Researcher: The target is a DUF3606 domain-containing protein from Mesorhizobium: MRPAVGSHGRDIRKMTDEQEKPPAATDDVVRRLVNKTGITEAQARELVAFLGRNNWTSLLREARILNPKP

The starting antibody Fv, its heavy (HC) and light (LC) chains each numbered sequentially, is: VH: QVQLVQSGAEVKKPGASVKVSCKASGYTSTNNVMHWVRQAPGQGLEWMGRIPDYFSTTKYAPRLQDRVTMTRDTSTSTVYMELSSLRSEDTAVYYCAREVRYDDDEMDVWGQGTTVTVSS VL: DVVMTQSPLSLPVTLGQPASISCKSSQSLGEDDAPAWLNWFQQRPGQSPRRLIYKASNRASGVPDRFSGSGSGTDFTLKISRVEAEDVGVYYCMQSMHLPFTFGQGTRLEIK

Modeller: Every structure here, and every verdict on binding, is computed rather than measured.

Researcher: If the binder carried leucine in place of LC Ala34, would binding get stronger?

Modeller: Yes, it is predicted to, and this mutant becomes the incumbent. Alanine only grazes target Thr57, whereas leucine in this CDR-L1 position rests against both Trp56 and Thr57. The longer hydrophobic side chain probably covers surface that a methyl group cannot reach.

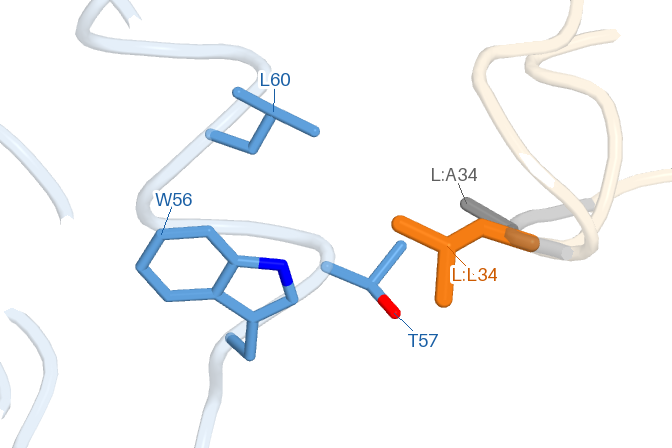
Leucine (orange) in place of LC Ala34 (gray), with target Trp56, Thr57 and Leu60 in blue. The close-ups each come from a single predicted structure, whose polar contacts are dashed; the text follows the consensus of the predictions, so the two can differ.

Researcher: What would you anticipate from tyrosine in place of HC Arg50, glutamate in place of HC Lys59 and isoleucine in place of LC Asp32?

Modeller: A steep predicted decline. In the incumbent, HC Arg50 forms a salt bridge with target Glu62, LC Asp32 forms one with target Lys36, and both HC residues lie against target Ile65. Removing those charge pairs may be the cause, but the mutant cannot be placed reliably on the target.

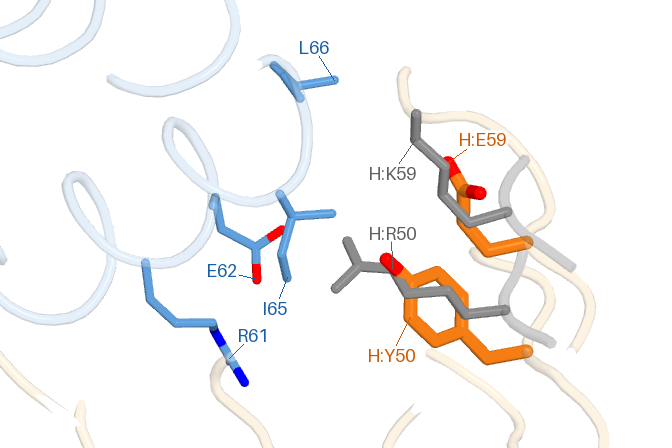
Tyrosine and glutamate in place of HC Arg50 and Lys59, with target Arg61, Glu62, Ile65 and Leu66.

Researcher: Say what tyrosine in place of LC Phe101 does to the interaction.

Modeller: It loosens the modelled interaction. This CDR-L3 phenylalanine sits against target Ile65, while tyrosine only brushes Ile65 and Arg61. The binder shifts, bringing HC Phe55 onto target Phe50. The added hydroxyl seems ill suited to a nonpolar contact.

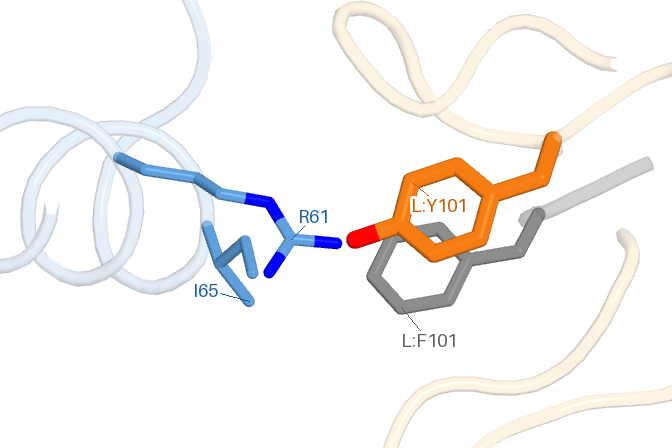
Tyrosine in place of LC Phe101, with target Arg61 and Ile65.

Researcher: Would serine, glycine and leucine in place of HC Asn32, Ser56 and Asp105 strengthen binding?

Modeller: No, it is expected to weaken instead. None of these positions has more than a glancing contact before or after. Elsewhere, HC Glu106 gains a salt bridge to target Arg61 and LC Glu31 loses one to target Lys69, so the contacts offer no clear explanation.

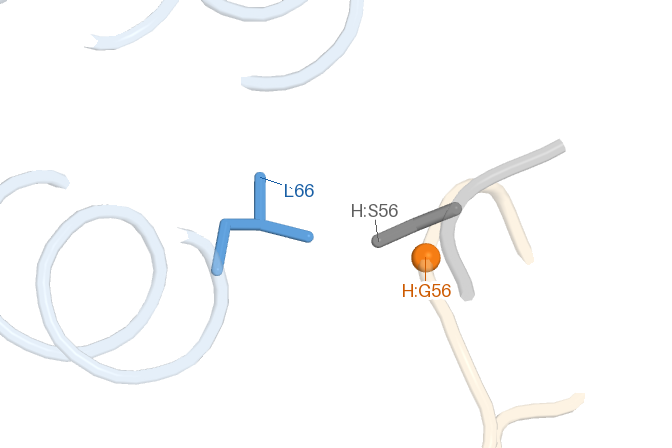
Glycine in place of HC Ser56, with target Leu66.

Researcher: What do you expect from glutamine in place of HC Tyr54?

Modeller: A decline in predicted binding. Glutamine keeps this CDR-H2 position against target Phe50 but lacks tyrosine's hydrogen bond to target Glu62. LC Glu31 also loses target Lys69, and LC Trp37 loses target Ser58. The cost may be spread across these, despite a new bridge from HC Glu106 to target Arg61.

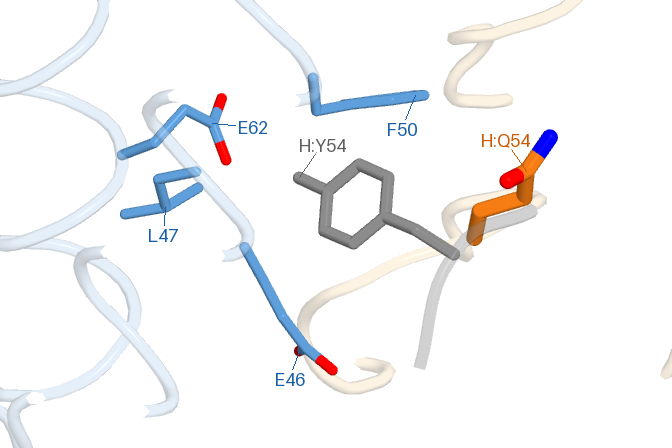
Glutamine in place of HC Tyr54, with target Glu46, Leu47, Phe50 and Glu62.

Researcher: What happens with asparagine and arginine in place of HC Arg101 and Tyr102, plus aspartate in place of LC Ser96?

Modeller: The computed interaction tightens, making this the incumbent. LC Asp96 keeps serine's backbone hydrogen bond to target Arg61 and adds packing and a salt bridge there. In CDR-H3, Asn101 retains target Leu51 but gives up Phe50, while position 102 has no lasting contact either way. The new charge pair is a plausible cause, though no mutant isolates it.

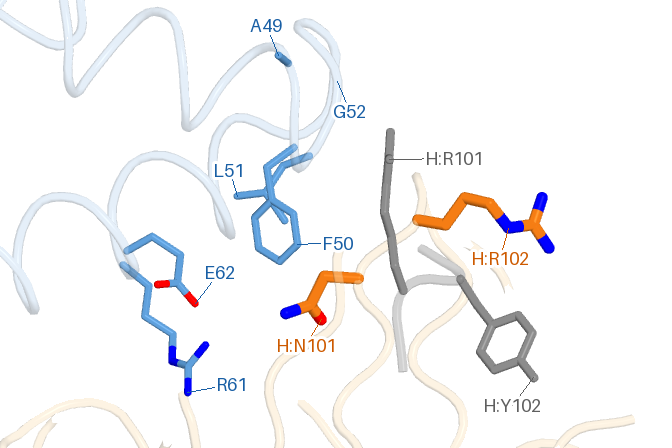
Asparagine and arginine in place of HC Arg101 and Tyr102, with target Phe50, Leu51, Arg61 and Glu62.

Researcher: Would binding get stronger with arginine and glycine in place of HC Tyr54 and Asp103, and tyrosine in place of LC Phe101?

Modeller: No, it is predicted to weaken sharply. HC Arg54 loses tyrosine's packing against target Leu47 and Phe50 and its hydrogen bond to Glu62. HC Gly103 drops a backbone hydrogen bond to target Asn55, and LC Tyr101 again only skims target Ile65. New contacts from HC Phe55 and Ser56 apparently cannot compensate.

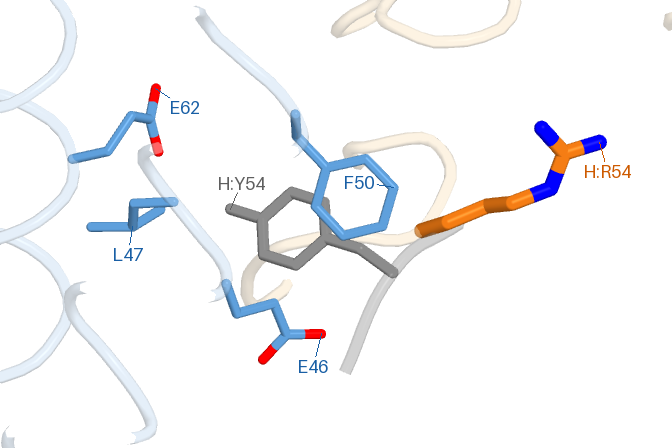
Arginine in place of HC Tyr54, with target Glu46, Leu47, Phe50 and Glu62.

Researcher: What would you anticipate from leucine and asparagine in place of HC Tyr54 and Glu106, with glycine in place of LC Leu34?

Modeller: A large computed decline. HC Leu54 merely grazes target Glu46, and HC Asn106 hardly reaches target Arg61. LC Gly34 surrenders the packing on target Trp56 and Thr57, which fits leucine's earlier benefit, although the blame cannot be divided among these mutations.

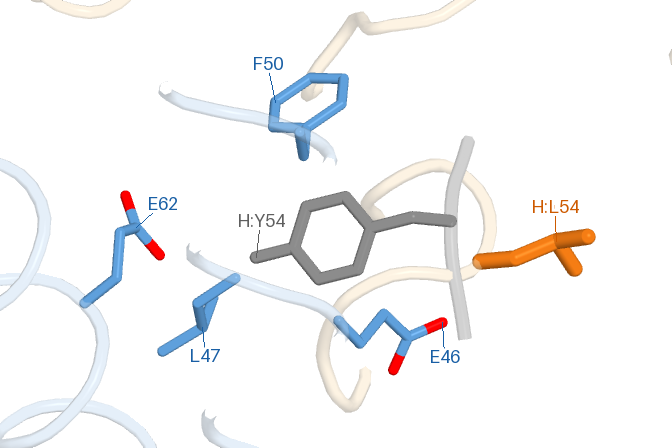
Leucine in place of HC Tyr54, with target Glu46, Leu47, Phe50 and Glu62.

Researcher: Say what arginine in place of HC Tyr54 and phenylalanine in place of LC Met97 do together.

Modeller: They tighten the predicted interaction, and both join the incumbent. Methionine only brushes target Ile65, whereas LC Phe97 lies against target Arg61 and Arg64, and aromatic rings generally suit arginine. HC Arg54 holds no steady contact, but HC Phe55 settles onto target Phe50 and HC Asn101 hydrogen-bonds to target Glu62, perhaps taking over tyrosine's jobs. Neither mutation can be credited alone.

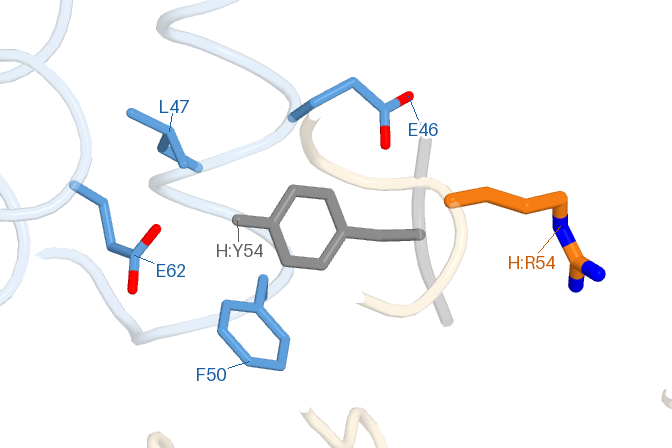
Arginine in place of HC Tyr54, with target Glu46, Leu47, Phe50 and Glu62.

Researcher: If the binder carried arginine in place of LC Glu31, would it bind more strongly?

Modeller: No, modelled binding is far weaker. This CDR-L1 glutamate touches target Leu60 and forms salt bridges with Arg64 and Lys69. Arginine forfeits those and puts a positive charge beside target Arg64, probably turning attraction into repulsion.

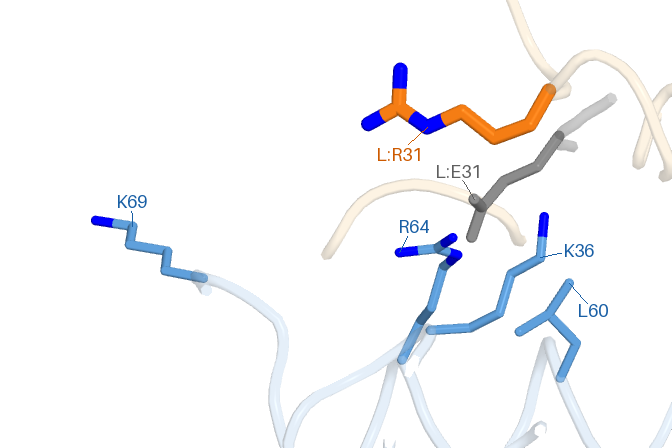
Arginine in place of LC Glu31, with target Lys36, Leu60, Arg64 and Lys69.

Researcher: What outcome would tyrosine, tyrosine and tryptophan in place of HC Arg50, Phe55 and Arg102 give?

Modeller: A severe predicted decline, with no trustworthy bound arrangement to inspect. In the incumbent, HC Arg50 pairs with target Glu62, HC Phe55 covers the patch around target Phe50, and HC Arg102 now hydrogen-bonds to that residue's backbone. Both mutants with HC Tyr50 fare this way, which casts suspicion on it without isolating it.

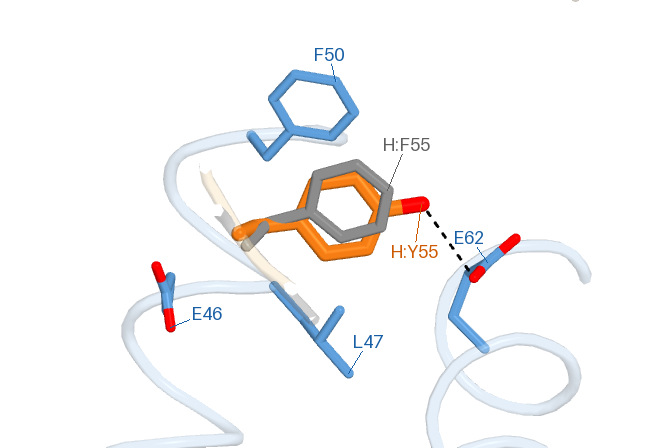
Tyrosine in place of HC Phe55, with target Glu46, Leu47, Phe50 and Glu62.

Researcher: What do isoleucine and glycine in place of HC Val33 and Asp103 do, alongside tyrosine in place of LC Phe101?

Modeller: They loosen the computed interaction. The HC positions gain only faint contacts, LC Tyr101 once more slips from target Ile65, and LC Phe97 loses target Arg61. The tyrosine is unfavorable by itself in an earlier incumbent, so it probably contributes.

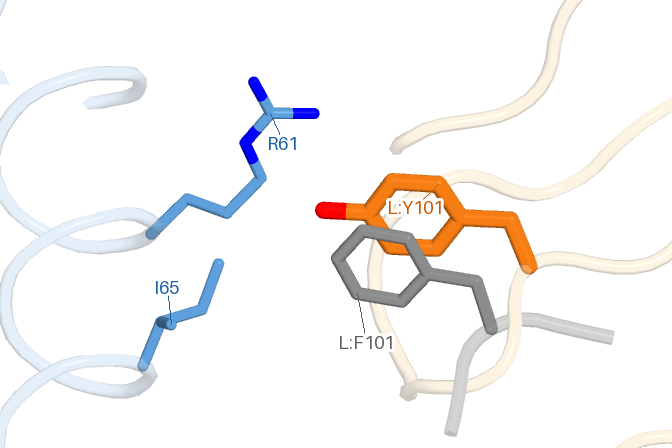
Tyrosine in place of LC Phe101, with target Arg61 and Ile65.

Researcher: Would tyrosine in place of LC Trp37 strengthen binding?

Modeller: No, the prediction is weaker binding. Tryptophan spans target Thr57, Ser58 and Arg61, while tyrosine keeps only Arg61. The broader ring system seems to cover this stretch of helix better.

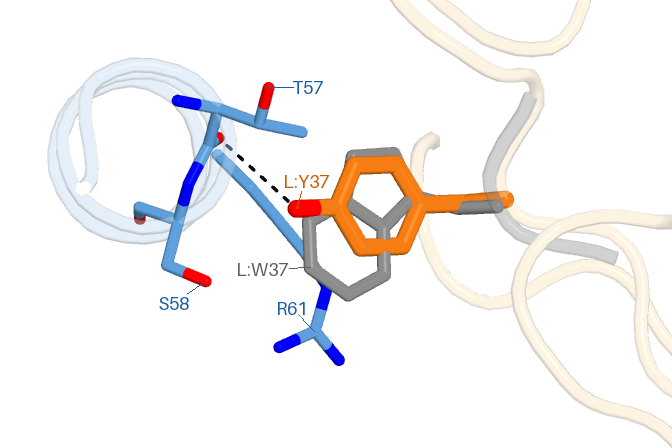
Tyrosine in place of LC Trp37, with target Thr57, Ser58 and Arg61.

Researcher: What would you anticipate from valine in place of both HC Asn31 and LC Phe101?

Modeller: A modelled decline. HC Asn31 rests on target Phe50 and LC Phe101 on target Ile65, and neither valine maintains a contact, perhaps for lack of reach. Gains elsewhere, including a salt bridge from HC Arg54 to target Glu46, appear insufficient.

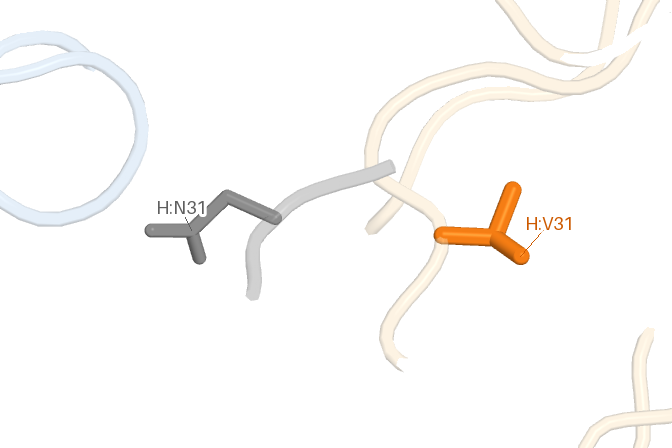
Valine in place of HC Asn31, with the old binder overlaid on the new pose and no target residue near enough to draw.

Researcher: Say what asparagine in place of HC Asp104 does.

Modeller: Nothing notable; the predicted interaction holds, and the incumbent stays. Neither residue engages the target steadily from this CDR-H3 position. LC Glu31 regains a bridge to target Lys36, while HC Asn101 loses its bond to target Glu62.

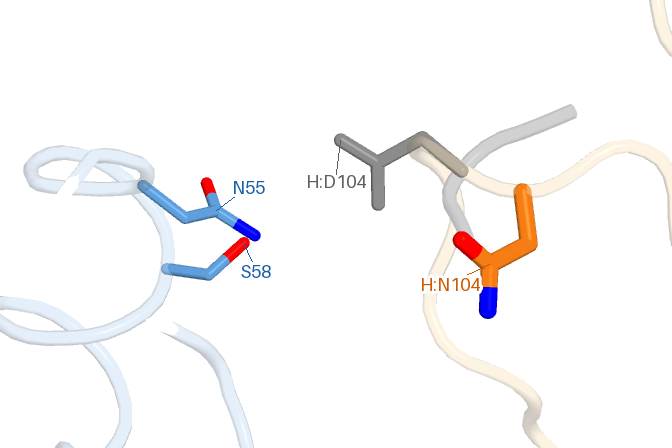
Asparagine in place of HC Asp104, with target Asn55 and Ser58.

Researcher: With leucine in place of HC Thr30, would binding get stronger?

Modeller: No, it is expected to stay about the same, so threonine remains. Neither side chain holds onto the target from this CDR-H1 position, so the extra hydrophobic surface presumably goes unused.

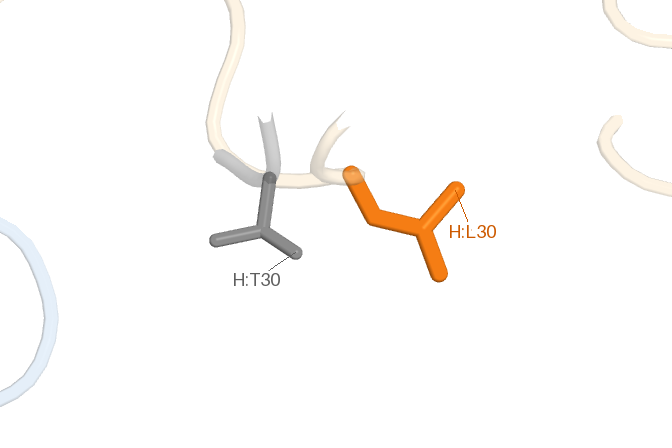
Leucine in place of HC Thr30, with no target residue near enough to draw.

Researcher: What do you expect from tyrosine in place of HC Phe55 and threonine in place of LC Asp32?

Modeller: A drop in predicted binding. HC Tyr55 keeps target Glu46, Leu47 and Phe50 but loses Glu62, and neutral LC Thr32 cannot form aspartate's salt bridge to target Lys36. Either loss could matter.

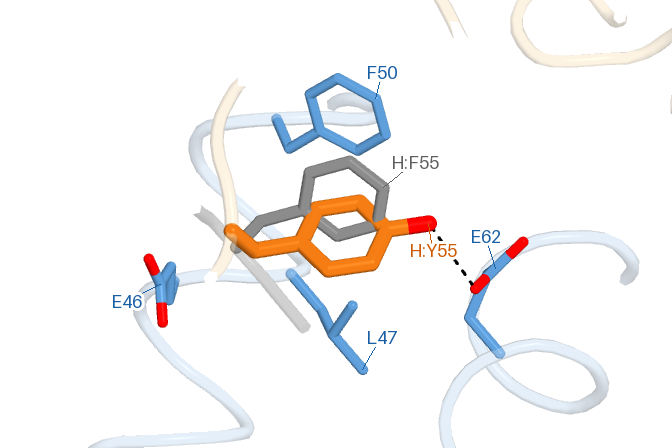
Tyrosine in place of HC Phe55, with target Glu46, Leu47, Phe50 and Glu62.

Researcher: Which design is best overall?

Modeller: The incumbent carrying HC Arg54, Asn101 and Arg102 with LC Leu34, Asp96 and Phe97. It is predicted to bind far better than the start, with a confidently modelled interface.

Its sequence is: VH: QVQLVQSGAEVKKPGASVKVSCKASGYTSTNNVMHWVRQAPGQGLEWMGRIPDRFSTTKYAPRLQDRVTMTRDTSTSTVYMELSSLRSEDTAVYYCAREVNRDDDEMDVWGQGTTVTVSS VL: DVVMTQSPLSLPVTLGQPASISCKSSQSLGEDDLPAWLNWFQQRPGQSPRRLIYKASNRASGVPDRFSGSGSGTDFTLKISRVEAEDVGVYYCMQDFHLPFTFGQGTRLEIK

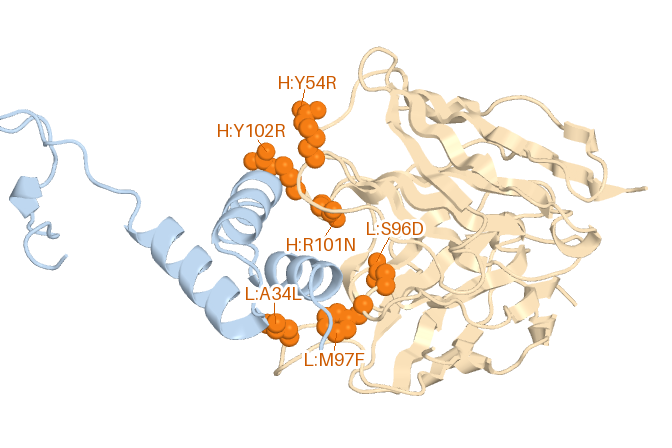
The whole final complex, target pale blue and binder pale orange, with side chains that differ from the start as orange spheres.

Researcher: What does this target want from a binder?

Modeller: The predictions favor acidic side chains facing its basic ones: LC Glu31 for target Arg64 and Lys69, LC Asp32 for target Lys36, and LC Asp96 and HC Glu99 for target Arg61. HC Arg50 supplies the opposite charge for target Glu62.

They also favor large nonpolar side chains along the helices: LC Leu34 on target Trp56 and Thr57, LC Trp37 across target Thr57, Ser58 and Arg61, LC Phe97 on target Arg61 and Arg64, LC Phe101 on target Ile65, and HC Phe55 around target Phe50. Single mutations support LC positions 31, 34, 37 and 101; the rest is inferred from combined mutations and contacts.

They argue against a positive charge at LC 31, smaller residues at LC 34 or 37, tyrosine at LC 101, glutamine at HC 54 and probably tyrosine at HC 50. The changes at HC 30 and 104, which lack steady contacts, offer no predicted gain.